# Fitting a minibinder to a greasy, acidic surface

How do you cover exposed hydrophobic side chains when carboxylates lie all around them? The first gain from being buried, while the second give up their water reluctantly. That is the problem posed by our site, on an immunity protein 63 domain-containing protein from Micrococcales. Every structure and binding effect here is a computed prediction, and none comes from an experiment.

Target sequence: MAESARLAEVARRVDECVAMLHAQSGLRPWHVTDTECLDAGFPYYREEHGRLFYRVQEKGRTLREDVVDDVEELVHLVMVDLVSEVAGAYELAHRRKGEDTRRQWFHLTEAWLTAMDPRWGALERERQALILRAYPFSS

Starting binder, a helical design of 66 residues: MISEEEKRLREKKIQILKSFLENNGFSSFSEFSSLEDLESKLEKLVKKYPNEHYERAYRAIKFLLE

This is the structural model for those sequences.
Amino acid sequence: MAESARLAEVARRVDECVAMLHAQSGLRPWHVTDTECLDAGFPYYREEHGRLFYRVQEKGRTLREDVVDDVEELVHLVMVDLVSEVAGAYELAHRRKGEDTRRQWFHLTEAWLTAMDPRWGALERERQALILRAYPFSS
Amino acid sequence: MISEEEKRLREKKIQILKSFLENNGFSSFSEFSSLEDLESKLEKLVKKYPNEHYERAYRAIKFLLE
Repeated sequence: MAESARLAEVARRVDECVAMLHAQSGLRPWHVTDTECLDAGFPYYREEHGRLFYRVQEKGRTLREDVVDDVEELVHLVMVDLVSEVAGAYELAHRRKGEDTRRQWFHLTEAWLTAMDPRWGALERERQALILRAYPFSS
Repeated sequence: MISEEEKRLREKKIQILKSFLENNGFSSFSEFSSLEDLESKLEKLVKKYPNEHYERAYRAIKFLLE
């Protein structure tokens, strides 16, 4: 299957961001998001009819589908997920006793997204604020 | 009997789980006697440390056991 120029650019931009993430965290995502559907709840992306899609599929069911018309926005969606993954792995390895584990996880997610793009960091802060309104830190 | 594509996707999921274990301070698959043993340990991890990414690892192992 031929890969479009936009999908190739997404892959290049994602690889650059993953290298930045590795330089800051010492970790790599377990699986860098690509165009292959694993049908097990992992995200993947596609280009169809001139539009970009970010999808999650499980046992033949589409659980999430975002239509994205911009390479930058698709890279953003991919990196939110990958940075969150790596921040969680980092927190597990550096756990602070007696502290809500989301404190370090959320802080690093925002910080590492900000290093890639300040707009991504700002959006992550807003996302976290909504979660914390419903589920405040326990300690 | 499983198809060649199904075998390839199964192997890819195994490699993803291996990378997950390395990132999270576990040894390789050799530390686990079976995929069922790994599933049990992941279930405990997800319950103790709720995280959507660990839930994906748990789903991946469940699909491999089907």

Swaps are always in the binder. Each trial is compared with the baseline, the best design so far.

## Trial 1

Would Leu9Lys + Lys13Ile be worth keeping?

Result: Yes, predicted binding improves, and both swaps enter the baseline. In helix 1, position 9 leaves target Glu36 to lie against Leu38 and hydrogen-bond to the Cys37 backbone. Position 13 gives up a backbone hydrogen bond to target Leu38 but now covers Ala40 and Phe42 as well. Isoleucine plausibly suits that nonpolar patch, though either swap could be responsible.

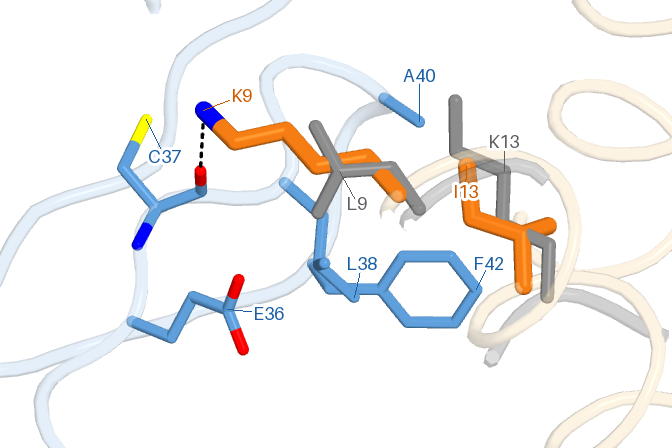
Leu9Lys + Lys13Ile near target Glu36, Cys37, Leu38, Ala40 and Phe42, with old side chains gray, new ones orange and target residues blue. In every panel, a dashed line is a polar contact in that particular model; some don't hold up in repeat predictions, and the text doesn't count them.

## Trial 2

Imagine the baseline with Leu17Trp + His53Ala. How would its affinity compare?

Result: Predicted affinity is far lower. Leu17 only grazes target Trp30, whereas His53, in helix 3, rests on target Asp81, Ser84 and Glu85 and hydrogen-bonds to the last two. The variant cannot be placed reliably, so we have no new contacts to interpret.

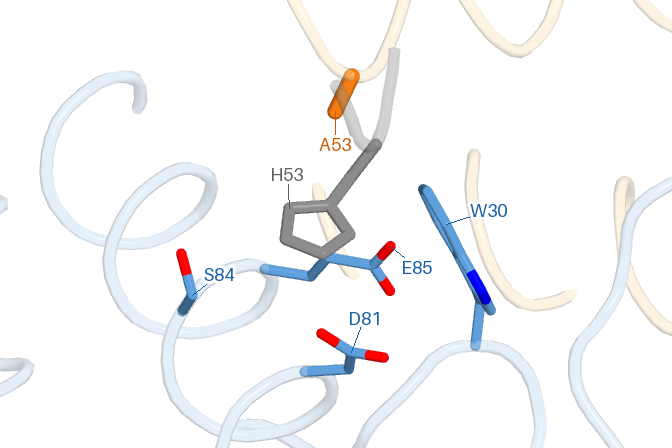
His53Ala beside target Trp30, Asp81, Ser84 and Glu85.

## Trial 3

How would Lys9Glu + Arg56Lys change engagement with the target?

Result: Modelled engagement weakens greatly. Glu9 loses the hydrogen bond to target Cys37 and brings negative charge to an acidic loop. Lys56, in helix 3, keeps the salt bridge to target Asp81 but no longer reaches Pro43. Both changes may contribute.

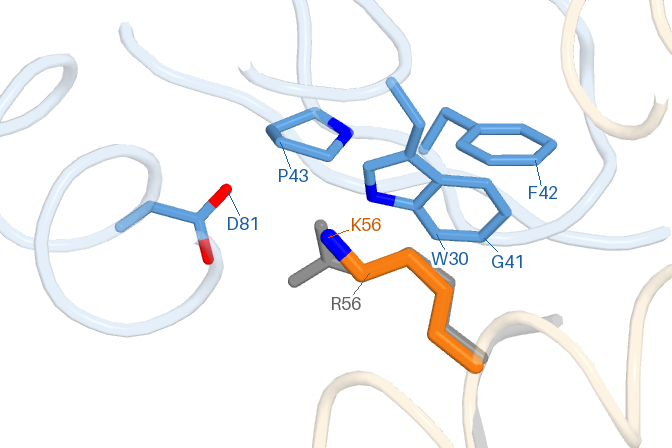
Arg56Lys among target Trp30, Phe42, Pro43 and Asp81.

## Trial 4

Following Tyr49Trp + His53Asn + Arg56Met, how does the binder compare with the baseline?

Result: It is predicted to bind far worse. Loop position 49 lets go of target Leu92 and Arg95, Asn53 touches only target Glu85, and neutral Met56 cannot form the salt bridge to target Asp81. With three simultaneous losses, we cannot apportion blame.

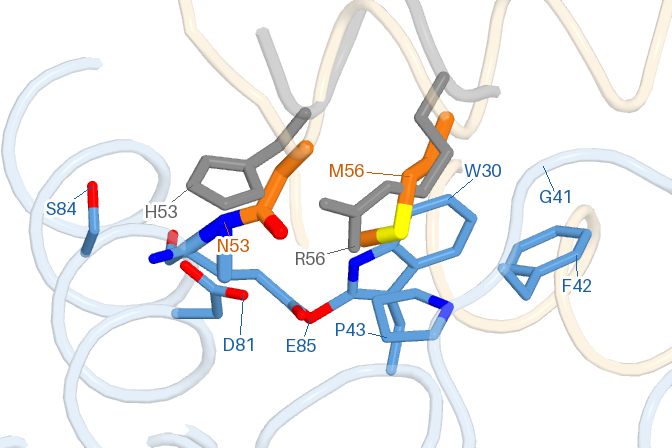
His53Asn + Arg56Met facing target Trp30, Phe42, Asp81 and Glu85.

## Trial 5

Which direction does affinity move with His53Phe?

Result: Computed affinity stays about level, and the baseline keeps histidine. Phenylalanine makes neither hydrogen bond, yet still lies against target Asp81, Ser84 and Glu85. This suggests that a flat ring's fit matters more here than its polar atoms.

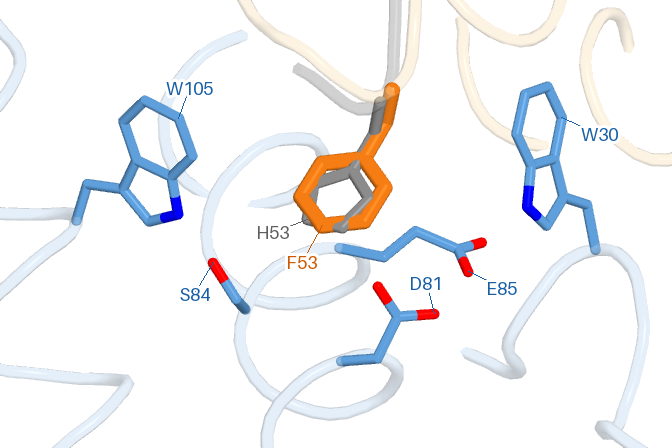
His53Phe beside target Asp81, Ser84 and Glu85.

## Trial 6

What is the expected binding outcome of Ala57Arg?

Result: Much diminished binding is expected. Alanine in helix 3 sits against target Trp30; arginine instead reaches target Phe42 and forms a salt bridge with Glu85. Meanwhile, binder Ile16 and Arg56 lose their contacts with that tryptophan. The long side chain probably disrupts more packing than its charge can repay.

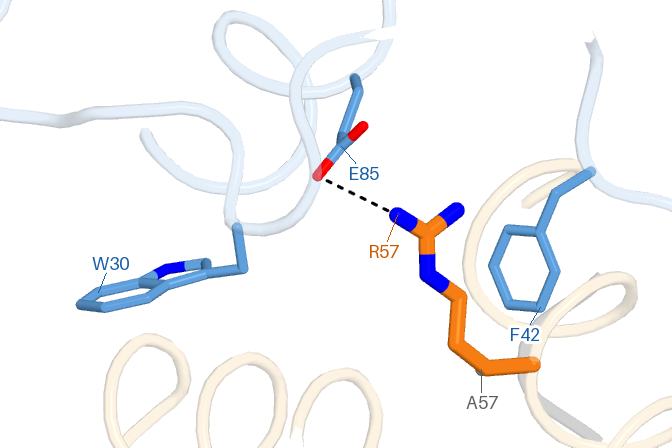
Ala57Arg among target Trp30, Phe42 and Glu85.

## Trial 7

If Ile13Tyr + Glu66Gln were adopted, would the pair be worth keeping?

Result: No, predicted binding declines. Tyr13 covers the same patch as isoleucine and adds a hydrogen bond to the target's Leu38 backbone. But terminal Gln66 loses the salt bridge to target Lys59, and binder Lys9 and Lys12 each lose a polar contact, which may outweigh the gain.

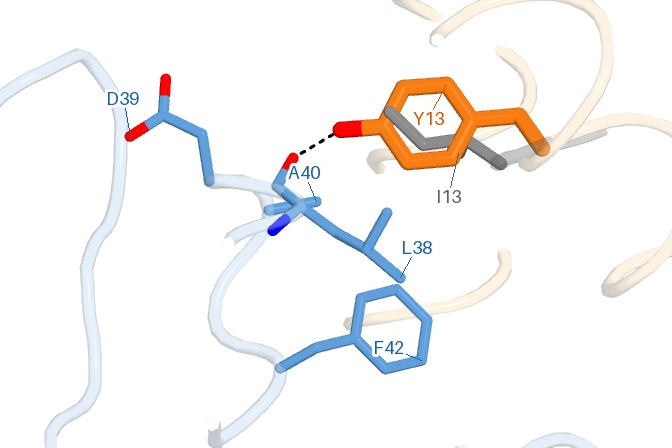
Ile13Tyr near target Leu38, Asp39, Ala40 and Phe42.

## Trial 8

Imagine a binder differing from the baseline only by Ile16Val. How would its affinity compare?

Result: Predicted affinity is comparable, and isoleucine stays. Though one carbon smaller, valine still reaches target Trp30, His31 and Phe42 from helix 1. Binder Lys12 loses its salt bridge to target Asp34 at little apparent cost.

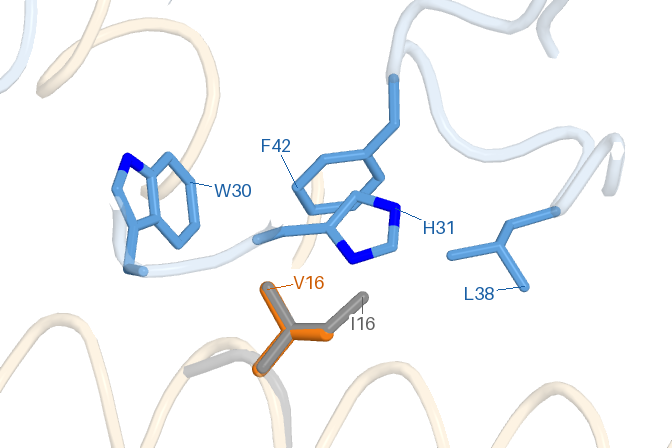
Ile16Val beside target Trp30, His31 and Phe42.

## Trial 9

How would Asn23Asp change the binder's engagement?

Result: It weakens modelled engagement. Asn23, in helix 1, hydrogen-bonds to the backbone of target Arg28, while aspartate finds no lasting partner. The two are nearly the same shape, so the likely trouble is negative charge near an already acidic surface.

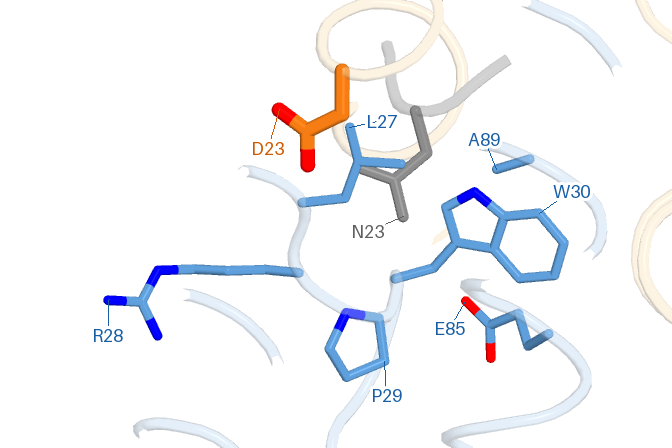
Asn23Asp near target Arg28, Trp30 and Glu85.

## Trial 10

After Phe20Tyr + Arg56Phe + Ala60Gln, how does binding compare with the baseline?

Result: It is predicted to be worse. Tyr20 stays on target Trp30, and Gln60 gains a hydrogen bond to the target's Ala40 backbone. Phe56 keeps its aromatic neighbours but forfeits the salt bridge to target Asp81, a plausible cause that this trial does not isolate.

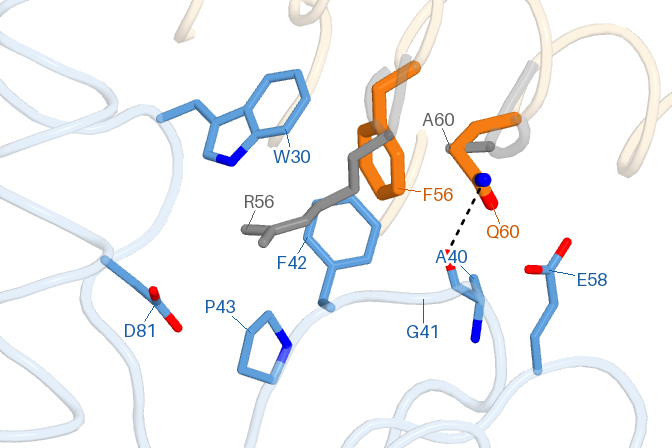
Arg56Phe + Ala60Gln facing target Trp30, Ala40, Phe42 and Asp81.

## Trial 11

Which way does affinity move with His53Val?

Result: Computed affinity moves sharply downward. Valine touches target Trp30 and Glu85 but loses Asp81, Ser84 and both hydrogen bonds. Recall that phenylalanine manages without those bonds. What short, branched valine probably lacks is the reach and flat face of a ring.

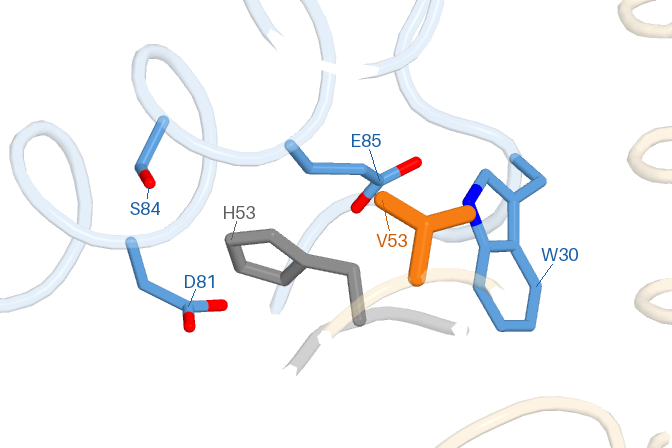
His53Val beside target Trp30, Asp81, Ser84 and Glu85.

## Trial 12

What should we expect from Lys9Met + Asn24Tyr + Asn51Val?

Result: Predicted binding is greatly diminished. Position 24 trades target Leu92 for Trp30, Glu85 and Ala89, while Val51 stays on target Trp105. Met9 loses the hydrogen bond to target Cys37, and binder Ser19 and Asn23 lose contacts too. Tyrosine may be displacing its neighbours, but the swaps cannot be separated.

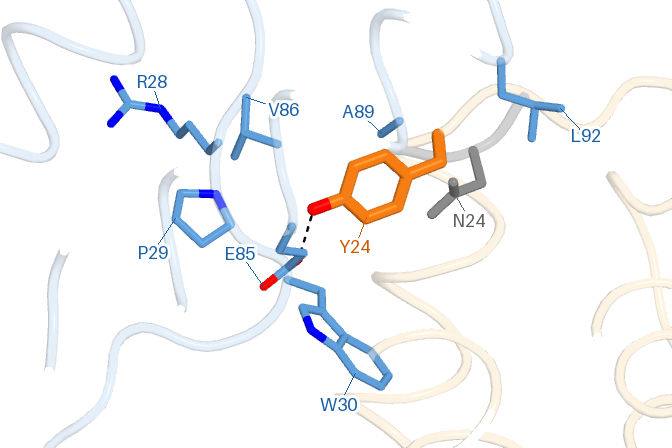
Asn24Tyr among target Trp30, Glu85, Ala89 and Leu92.

## Trial 13

Would Asn24Tyr + His53Arg + Ala57Arg be worth adopting?

Result: No, predicted binding declines steeply. The arginines pair with target Asp81 and Glu85, and Tyr24 hydrogen-bonds to the target's Arg28 backbone, yet binder Ile13, Ser19 and Asn23 each shed a contact. Crowding seems likely, especially since Ala57Arg is costly alone.

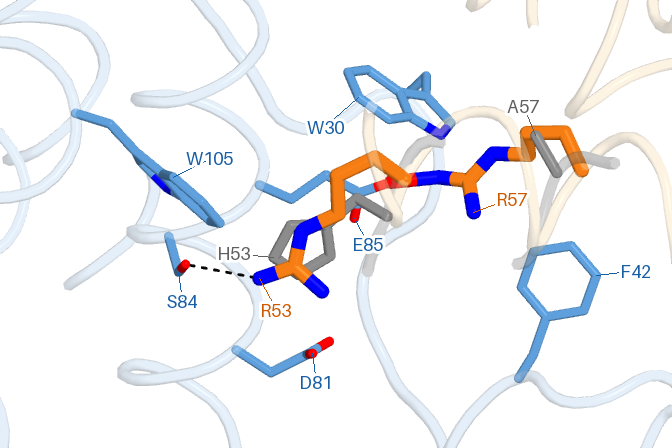
His53Arg + Ala57Arg facing target Trp30, Phe42, Asp81 and Glu85.

## Trial 14

Picture the baseline with Arg8Thr + Lys9Arg + Arg59Asp. How would its affinity compare?

Result: Predicted affinity is lower. Positions 8 and 59 lose their salt bridges to target Glu36 and Glu58, respectively, and Arg9 touches target Leu38 without bonding to Cys37. Removing positive charge opposite these carboxylates probably hurts.

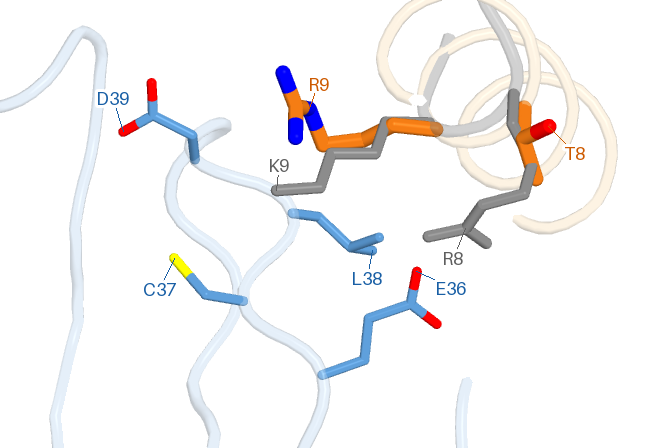
Arg8Thr + Lys9Arg near target Glu36, Cys37, Leu38 and Asp39.

## Trial 15

How would Glu5Met + Asn23Gln + Tyr54Phe change engagement?

Result: Modelled engagement weakens. Met5 removes a negative charge near target Glu36, Gln23 keeps the backbone bond to target Arg28, and Phe54 settles against target Leu92. Binder Tyr49 loses its hydrogen bond to target Arg95, but the contacts offer no clear explanation.

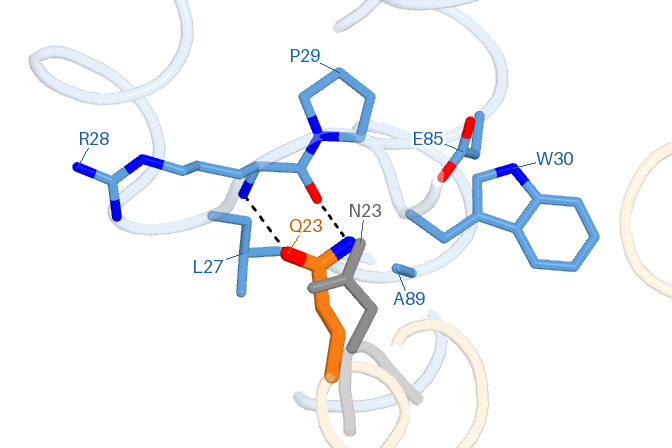
Asn23Gln beside target Leu27, Arg28 and Trp30.

## Trial 16

Following Lys12Arg + Ser19Asn + Glu52Pro, how does the binder compare with the baseline?

Result: It is predicted to bind better, and all three swaps carry forward. Arg12 preserves the salt bridges to target Asp34 and Glu36, and Asn19 adds a hydrogen bond to the target's Trp30 backbone. Pro52, at the start of helix 3, removes a carboxylate near target Asp81 and meets Trp105. Less repulsion and added contact may both help.

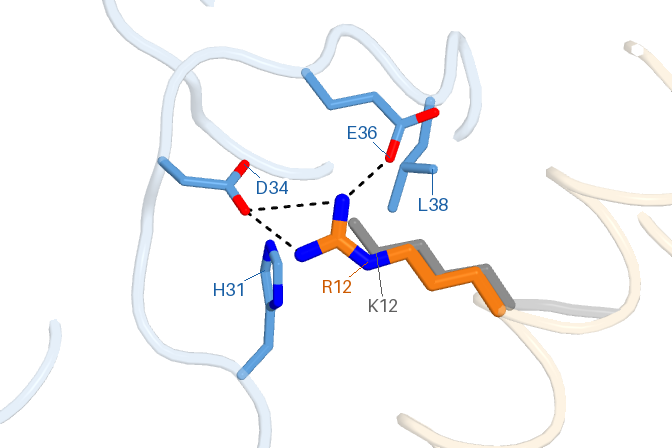
Lys12Arg near target His31, Asp34, Glu36 and Leu38.

## Trial 17

Which direction does affinity move with Phe63Ile?

Result: Computed affinity moves upward, and Ile63 joins the baseline. Late in helix 3, this position keeps target Ala40 and Lys59 while exchanging Asp39 for Glu58. The smaller side chain may seat the helix better, since binder Tyr54 now reaches target Leu92. The gain comes despite Asn23 losing its bond to target Arg28.

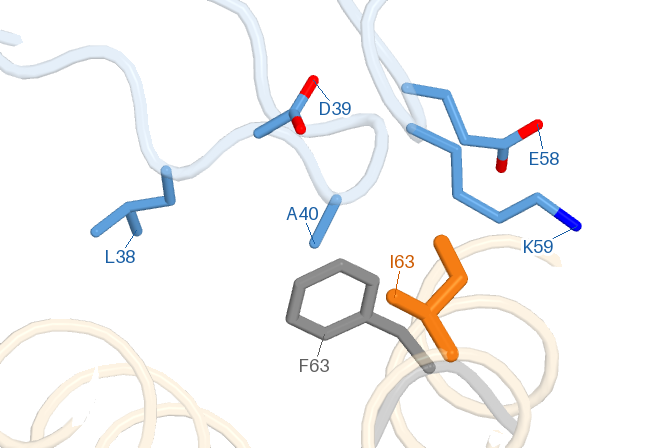
Phe63Ile among target Asp39, Ala40, Glu58 and Lys59.

## Trial 18

What is the expected outcome of Asn23Ile + Asn24Ile + Ala57Asn?

Result: Improved binding is expected, and the baseline takes all three. Position 23 goes from brushing target Trp30 to resting against it, while position 24 remains peripheral. Asn57 keeps alanine's contact with that tryptophan, and binder His53 and Tyr54 join in as Arg56 withdraws. Fuller burial of the ring is a reasonable explanation, though no single swap earns the credit.

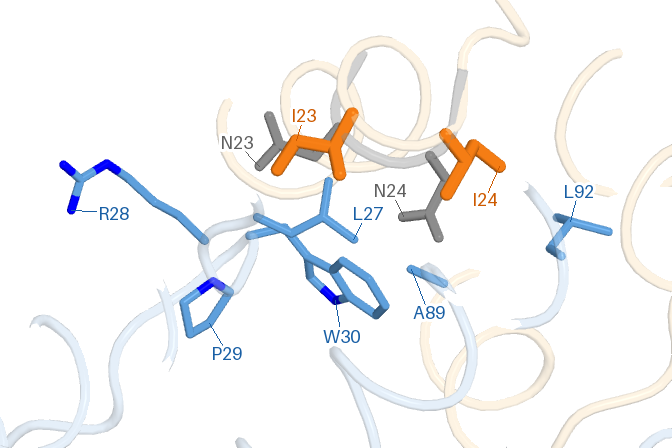
Asn23Ile + Asn24Ile near target Trp30, Ala89 and Leu92.

## Trial 19

Would Ser30Glu + Leu45Val be worth keeping?

Result: Not especially; predicted binding barely changes, so the baseline stands. Binder position 30 lies in a loop and position 45 in helix 2, and neither holds on to the target before or after.

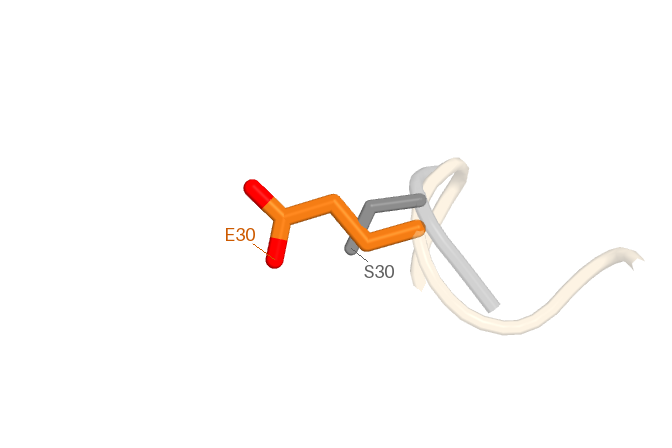
Ser30Glu in the binder, with no target residue near enough to draw.

## What does this target want?

The best design comes from trial 18, and its predicted binding is far better than the starting binder's. It carries Leu9Lys + Lys12Arg + Lys13Ile + Ser19Asn + Asn23Ile + Asn24Ile + Glu52Pro + Ala57Asn + Phe63Ile.

Final sequence: MISEEEKRKRERIIQILKNFLEIIGFSSFSEFSSLEDLESKLEKLVKKYPNPHYERNYRAIKILLE

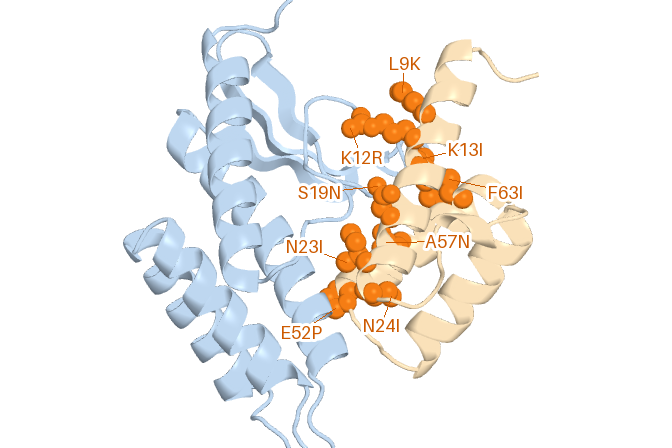
The final complex, with the target pale blue, the binder pale orange and side chains that differ from the start as orange spheres.

The predictions favor a snug, largely nonpolar cover over target Trp30, Leu38, Ala40 and Phe42, supplied by binder Ile13, Ile16, Phe20, Ile23, Tyr54, Ala60 and Ile63. Binder Tyr49 and Pro52 extend it to target Leu92 and Trp105. Single swaps give the clearest preferences: a ring at 53, whether histidine or phenylalanine, isoleucine over phenylalanine at 63, and no arginine at 57, where the more compact alanine and asparagine both fit.

Around that core, they favor complementary charge: binder Arg8 and Arg12 toward the target's Asp34 and Glu36 loop, Arg56 toward target Asp81 and Glu85, Arg59 toward target Glu58, and Glu66 toward target Lys59, with Lys9 bonding to the target backbone. This evidence is softer, because those positions change only alongside others.

They disfavor new carboxylates facing the acidic surface, small side chains at 53, and bulky additions that gain a salt bridge while disturbing the packing around target Trp30.